# Fitting a minibinder to a bacterial ABM domain

How can a small helical protein cover exposed hydrophobic side chains while also satisfying the charges and backbone groups among them? That is the problem posed by this site on an ABM domain-containing protein from the Chryseobacterium group. Its helices mix methionines and valines with charged residues, and a β-strand runs alongside. Any polar group the binder shields from water needs a new partner.

The target sequence, which may be one domain of the protein: MNIYLSAVFHIKENSMMDAIELLKKLVIETRREKGCIQYDLYEDNRNKGVFFIHENWESNEDLHNHQVSDHMMKFREAIVSLTENPTLVYAGNKLF

The starting binder, 78 residues long: NKMKELKELMEFVFKLTEKIKEILGPKYDESAAEQLLELVVYLRKKGKSPEEIKKIIEDIVKEPELVIEKVKERLKEQ

Here is the predicted structure of the unmutated complex.
Amino acid sequence: MNIYLSAVFHIKENSMMDAIELLKKLVIETRREKGCIQYDLYEDNRNKGVFFIHENWESNEDLHNHQVSDHMMKFREAIVSLTENPTLVYAGNKLF
Amino acid sequence: NKMKELKELMEFVFKLTEKIKEILGPKYDESAAEQLLELVVYLRKKGKSPEEIKKIIEDIVKEPELVIEKVKERLKEQ
């Protein structure tokens, strides 16, 4: 059963360039992972520093392997100092 | 080191969420593990010790159906 997540990052205005570099690297590495169907990075049109990722994973096991991966751990440590507010994560069912 | 400590906390979170998933079955929110991990990272940034963090996570998971709500409450406490 596919897993659908959205993650919303709130980046400090003075850290946006550093954060974008980290987020781009995260996307590139994550797209290579087994079971990663979608992993796309977006910038909010109105709120500076707000970025979101839409994720689709083939299985819970694939998502779990992503969550414990070395590159994801490094990203978590690196991004936290750049955030203005904690990252928000949403999980949902595909309705259409 | 810092990475080993984070890895141990992540394993602790996953052990607890596996138990929550067994309890809740279809009611389990698939984002719970990631949201708890975001809380772990945040609490470490705020200087909490691993022991303090584990106690906070354990307290949250005592009410499996409220995990997401309680995580969001903790993230607003600063």

At the start, the binder's first helix lies against target H64, Q67, V68, M73 and E77. Its second helix spans target R76 and V80 on one side and the stretch from T87 to A91 on the other.

All structures and binding outcomes described here come from computational prediction, not from measurement. Each variant is built on the current lead, the best design so far, and compared with it. Swaps are carried forward only when a variant takes the lead.

## 1. E30V

Predicted binding is unchanged by E30V. Glutamate at this binder loop position rests against target I3, and valine does the same, so the charge seems to matter little here.

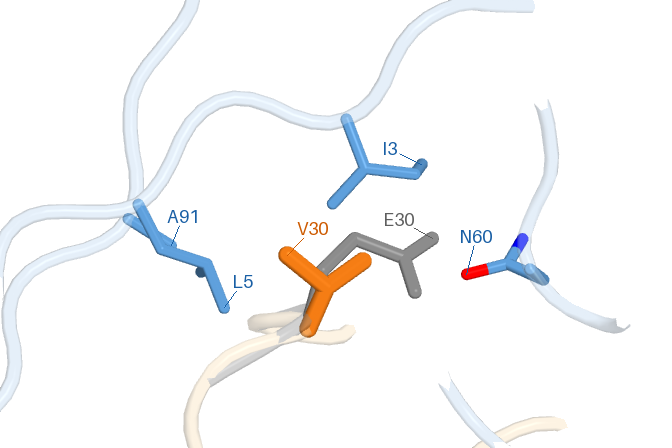
E30V, with the old side chain in gray, the new one in orange, and target I3, L5, N60 and A91 in blue. Dashes in these pictures mark polar contacts in a single prediction; the text goes by what most predictions agree on, which may be fewer bonds.

## 2. E38D+V41E

E38D+V41E underperforms in silico. On the binder's second helix, E38 forms a salt bridge with target R76 and touches T87, while the shorter aspartate hardly reaches either. Glutamate at 41 gives up valine's hydrophobic contact with target V80, and binder R44 loses its salt bridge to target E77. Either swap could be responsible.

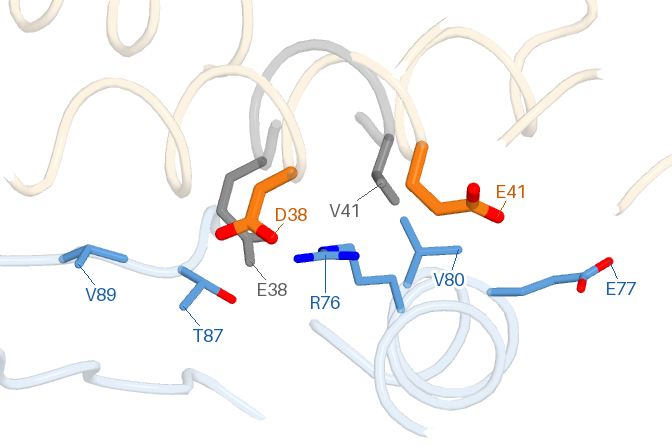
E38D and V41E beside target R76, E77, V80, T87 and V89.

## 3. Q35N

Q35N comes out ahead in the prediction and becomes the current lead. On the second helix, both amides lie against target V89 and hydrogen-bond to its backbone, so the contacts do not explain the gain. Asparagine is one methylene shorter and may sacrifice less freedom of motion to make that bond.

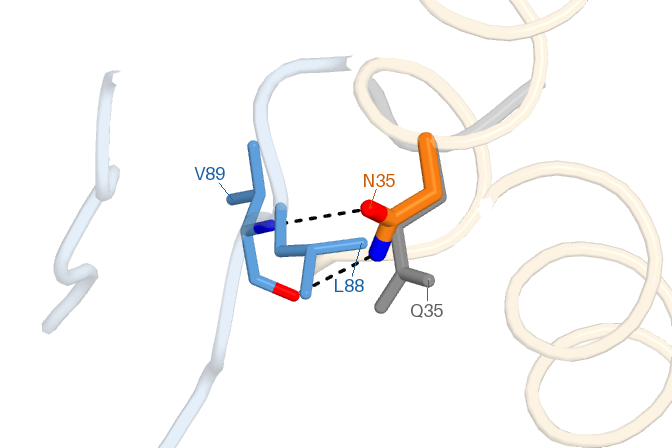
Q35N beside target L88 and V89.

## 4. E34Y+I57V

With E34Y+I57V, predicted binding is reduced. Binder E34, on the second helix, pairs with target R76 and touches V89. Tyrosine has no charge to offer and lies against target L63 and Q67 instead, while binder L37 also parts from R76. Position 57, on the third helix, makes no lasting target contact, so the lost salt bridge is the likelier cause, though an effect on the binder's fold is possible.

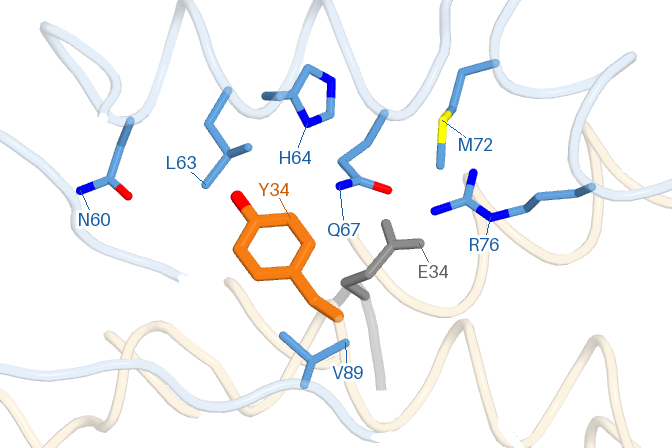
E34Y among target residues including L63, Q67, R76 and V89.

## 5. E34T

E34T falls behind in the prediction. Threonine stays against target V89 and hydrogen-bonds to Q67, but the salt bridge to R76 disappears. Because this swap comes alone, it suggests more directly that a neutral hydrogen bond cannot replace the charge pair.

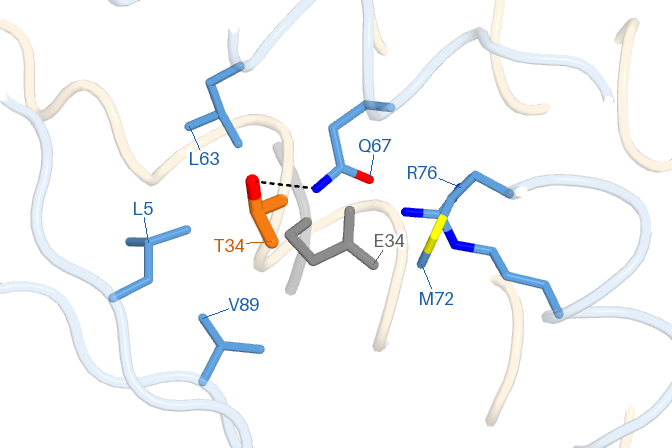
E34T with target Q67, M72, R76 and V89 nearby.

## 6. E30D+E38D

Predicted binding is reduced for E30D+E38D. Both swaps keep the charge and shorten the side chain. Binder D30 still touches target I3 but lacks the hydrogen bond that E30 makes to target N60 in the current lead, and binder D38 only grazes target T87. Lost reach, at either position, is a plausible cause.

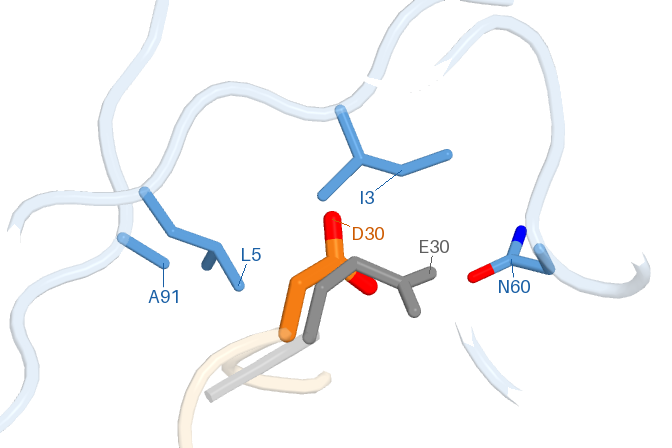
E30D near target I3, L5, N60 and A91.

## 7. F14L+E34T

F14L+E34T underperforms the current lead in silico. On the first helix, F14 covers target H64, Q67 and V68, whereas leucine here reaches only H64. Threonine again removes the salt bridge to target R76. Since E34T is unfavorable alone, this result says little about leucine.

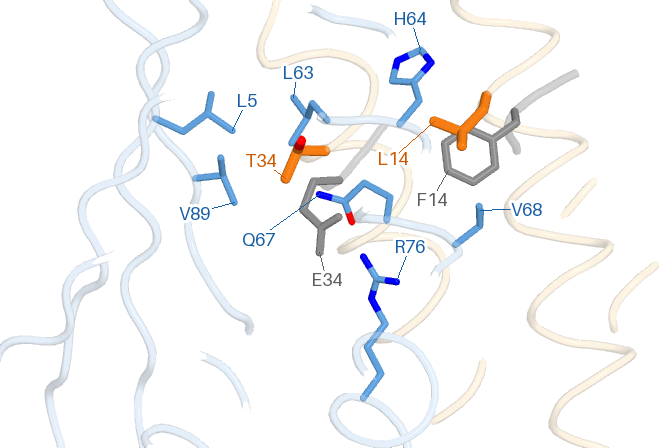
F14L and E34T facing target H64, Q67, V68, R76 and V89.

## 8. I20A+N35Q

I20A+N35Q comes out behind in the prediction. The restored glutamine lies against target L88 and V89, and its hydrogen bond moves from the backbone of V89 to that of T87. The outcome agrees with the earlier preference for asparagine. However, trimming binder I20, on the first helix and without steady target contact, might also loosen the binder's own packing.

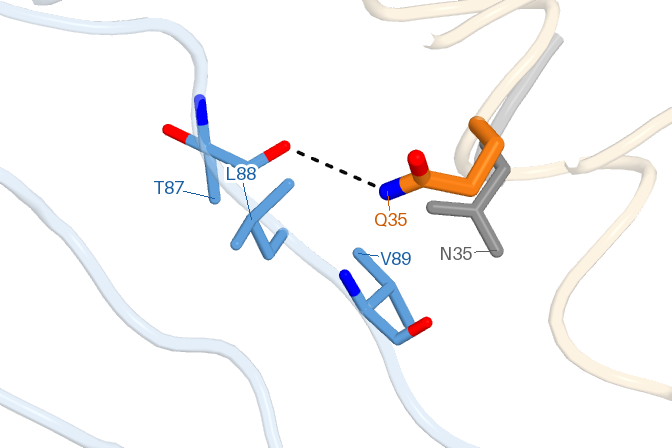
N35Q alongside target T87, L88 and V89.

## 9. L6D+E30Y

Predicted binding is greatly improved by L6D+E30Y, which becomes the current lead. The binder shifts on the target. Its Y30 rests on target A91, replacing glutamate's contacts with I3 and N60. On the first helix, D6 puts a negative charge near target E77, where leucine had nestled, which would ordinarily be unfavorable.

The gain may lie in the new position: binder S31 and N35 acquire hydrogen bonds to the backbone of target V89 and T87 respectively, as binder M3 and K7 leave target M73. Neither swap can be credited alone.

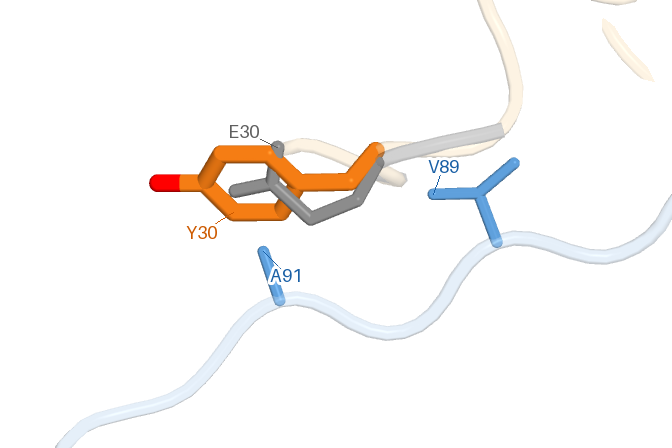
E30Y by target V89 and A91, with the old binder overlaid on the new pose.

## 10. E34T

On the new lead, E34T again reduces predicted binding. Threonine touches target T87 and V89, and binder K72 gains a hydrogen bond to target N85, but these apparently do not repay the lost salt bridge to R76. Glutamate is preferred in both poses.

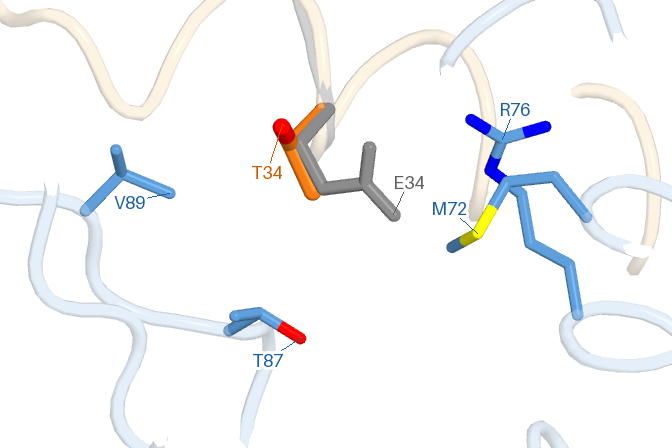
E34T amid target M72, R76, T87 and V89.

## 11. Y30E+E77K

Y30E+E77K trails the current lead in the prediction. The binder moves again, residue 30 returns from target A91 to I3, and binder N35 and E38 lose their hydrogen bonds to the backbone of target T87. The binder's own residue 77, in its terminal loop, has no steady target contact in either form. This points toward tyrosine helping to hold the pose, without isolating its effect.

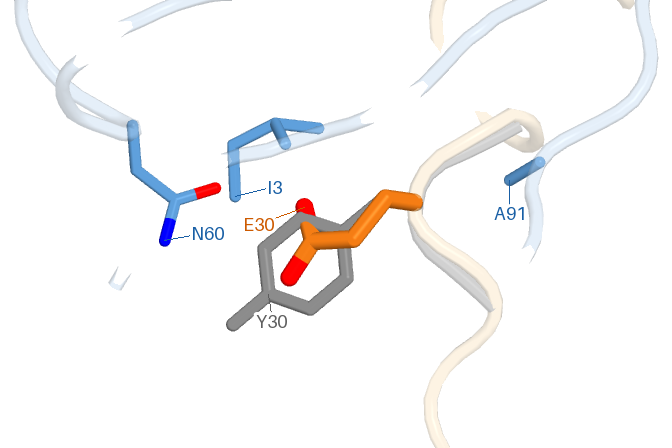
Y30E near target I3, N60 and A91, with the old binder superimposed on the new pose.

## 12. F14L+Y42K

F14L+Y42K outperforms in silico and takes over as the current lead. This time leucine keeps phenylalanine's contacts with target H64, Q67 and V68, and nearby binder E11 settles against H64 and V68. On the second helix, lysine at 42 largely gives up tyrosine's contact with target V80. The smaller leucine may let the first helix sit closer, but the contributions cannot be separated.

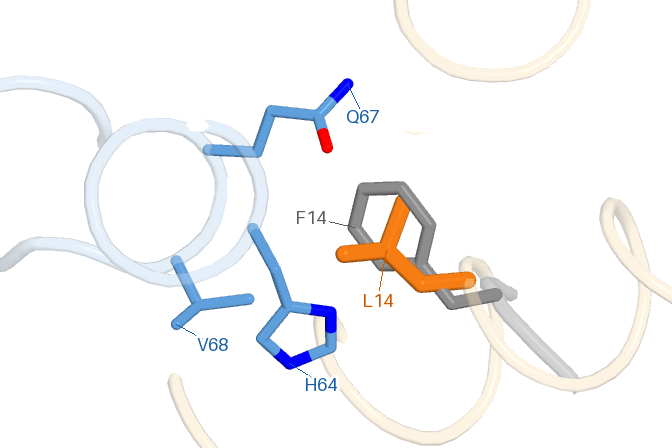
F14L against target H64, Q67 and V68.

## 13. L14F+Y30F

L14F+Y30F leaves predicted binding about the same. Binder F30 covers target V89 and A91 as tyrosine now does, suggesting that the hydroxyl is dispensable. Binder F14 meets the same residues as leucine, although E11 no longer rests on target H64 and V68. That cautions against crediting leucine alone for the previous gain.

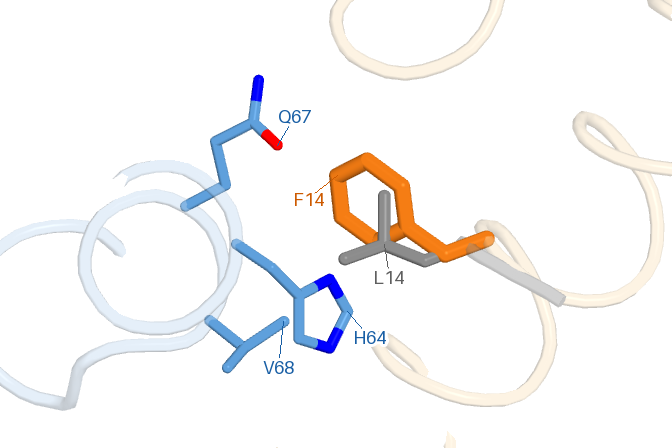
L14F against target H64, Q67 and V68.

## 14. M3E+Y30E

M3E+Y30E comes out level in the prediction. On the first helix, E3 stays against target D70 despite their like charges. Binder E30 now keeps tyrosine's contacts with target V89 and A91. In this background, then, the pose does not appear to need an aromatic ring at 30.

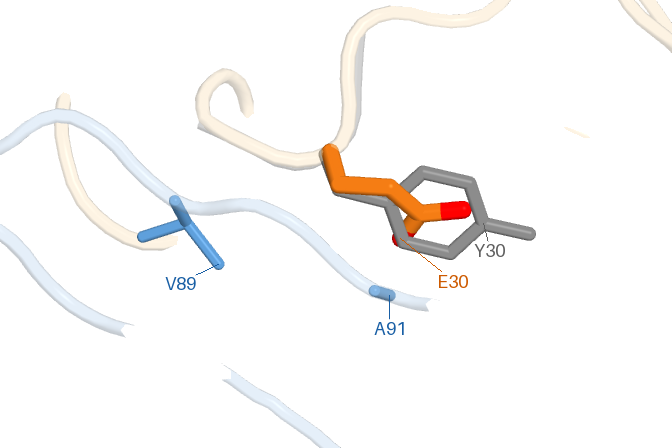
Y30E next to target V89 and A91.

## 15. D6L

Predicted binding is unchanged with D6L. Either side chain touches target M73. Leucine removes the like-charge pairing with target E77, but binder K2 loses its salt bridge to that residue, and other first-helix contacts rearrange. These effects may cancel, and the current lead evidently does not depend on aspartate here.

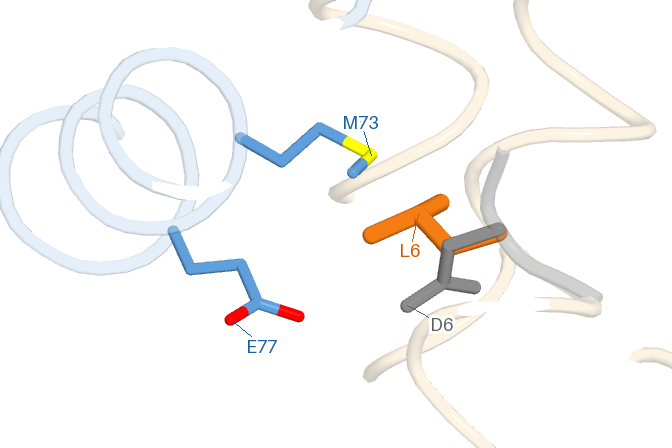
D6L next to target M73 and E77.

## 16. N35D

N35D sharply reduces predicted binding. Asparagine hydrogen-bonds to the backbone of target T87, whereas aspartate scarcely contacts T87 or V89. The two are nearly the same size, but a carboxylate cannot donate a hydrogen bond and is costly to strip of water, which probably explains the loss. The first helix also gives up some contacts with target V68, D70 and M73 while gaining others.

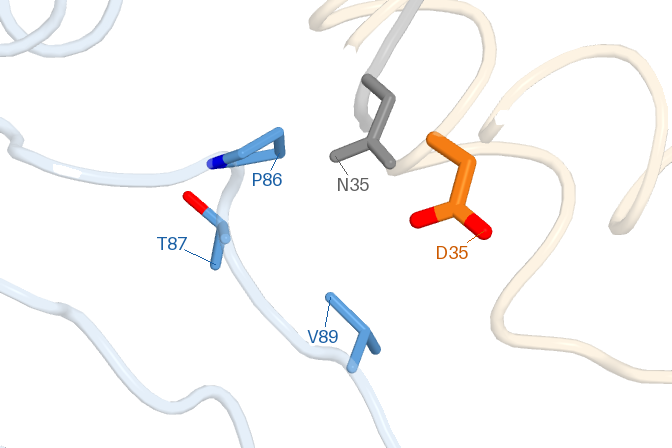
N35D close to target P86, T87 and V89.

## 17. M3K+E11V

M3K+E11V performs on a par with the current lead in silico. Binder K3 adds a salt bridge to target D70. Farther along the first helix, valine loses E11's hydrogen bond to target H64 and only brushes V68. A gain may offset a loss, or neither position may matter much.

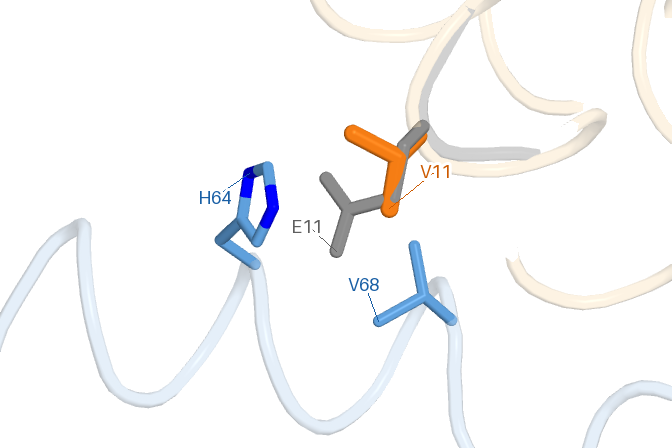
E11V opposite target H64 and V68.

## 18. N35Y

N35Y comes out far behind in the prediction. The ring lies against target P86 and L88, but the hydrogen bond to the T87 backbone is gone, and first-helix contacts are again disturbed. Added bulk seems a poor substitute for a small, well-placed amide.

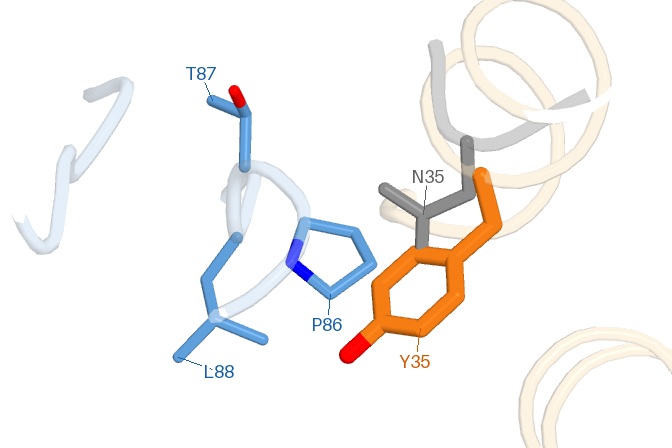
N35Y close to target P86, T87 and L88.

## The resulting design

The best design overall is variant 12, which carries L6D+F14L+E30Y+Q35N+Y42K. Its predicted binding is greatly improved over the start, and its interface is modelled with confidence.

Its sequence: NKMKEDKELMEFVLKLTEKIKEILGPKYDYSAAENLLELVVKLRKKGKSPEEIKKIIEDIVKEPELVIEKVKERLKEQ

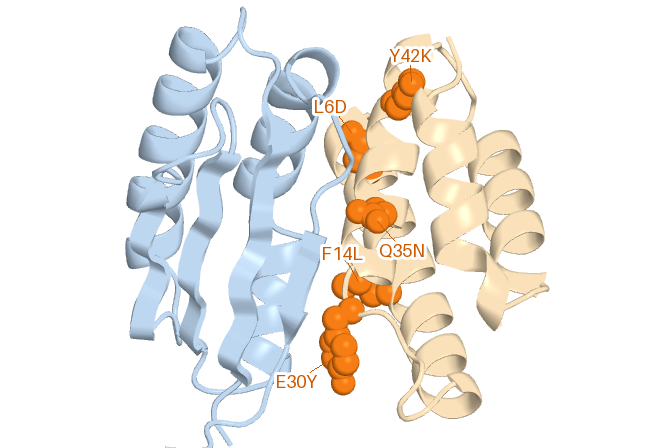
The whole final complex, with the target in pale blue, the binder in pale orange, and side chains that differ from the start as orange spheres.

## What this target wants from a binder

The predictions favor a second helix that hydrogen-bonds to the target's backbone, with binder S31 reaching target V89 and binder N35 and E38 reaching target T87. Position 35 is the most sensitive one tested and does best with a short, neutral amide. Glutamine is less favorable there, and aspartate and tyrosine much less so.

They also favor glutamate at binder 34, paired with target R76: every variant that replaces it falls behind. Keeping the reach of binder E38 and the hydrophobic V41 against target V80 looks prudent, although those were changed only in combined swaps.

Over target H64, Q67 and V68, binder position 14 accommodates either hydrophobic residue tried, leucine or phenylalanine. Tyrosine at binder 30 accompanies the largest predicted gain but later appears replaceable, and positions 3, 6 and 11 seem tolerant. Above all, the predictions argue against removing the charge at binder 34, or adding negative charge or bulk at 35.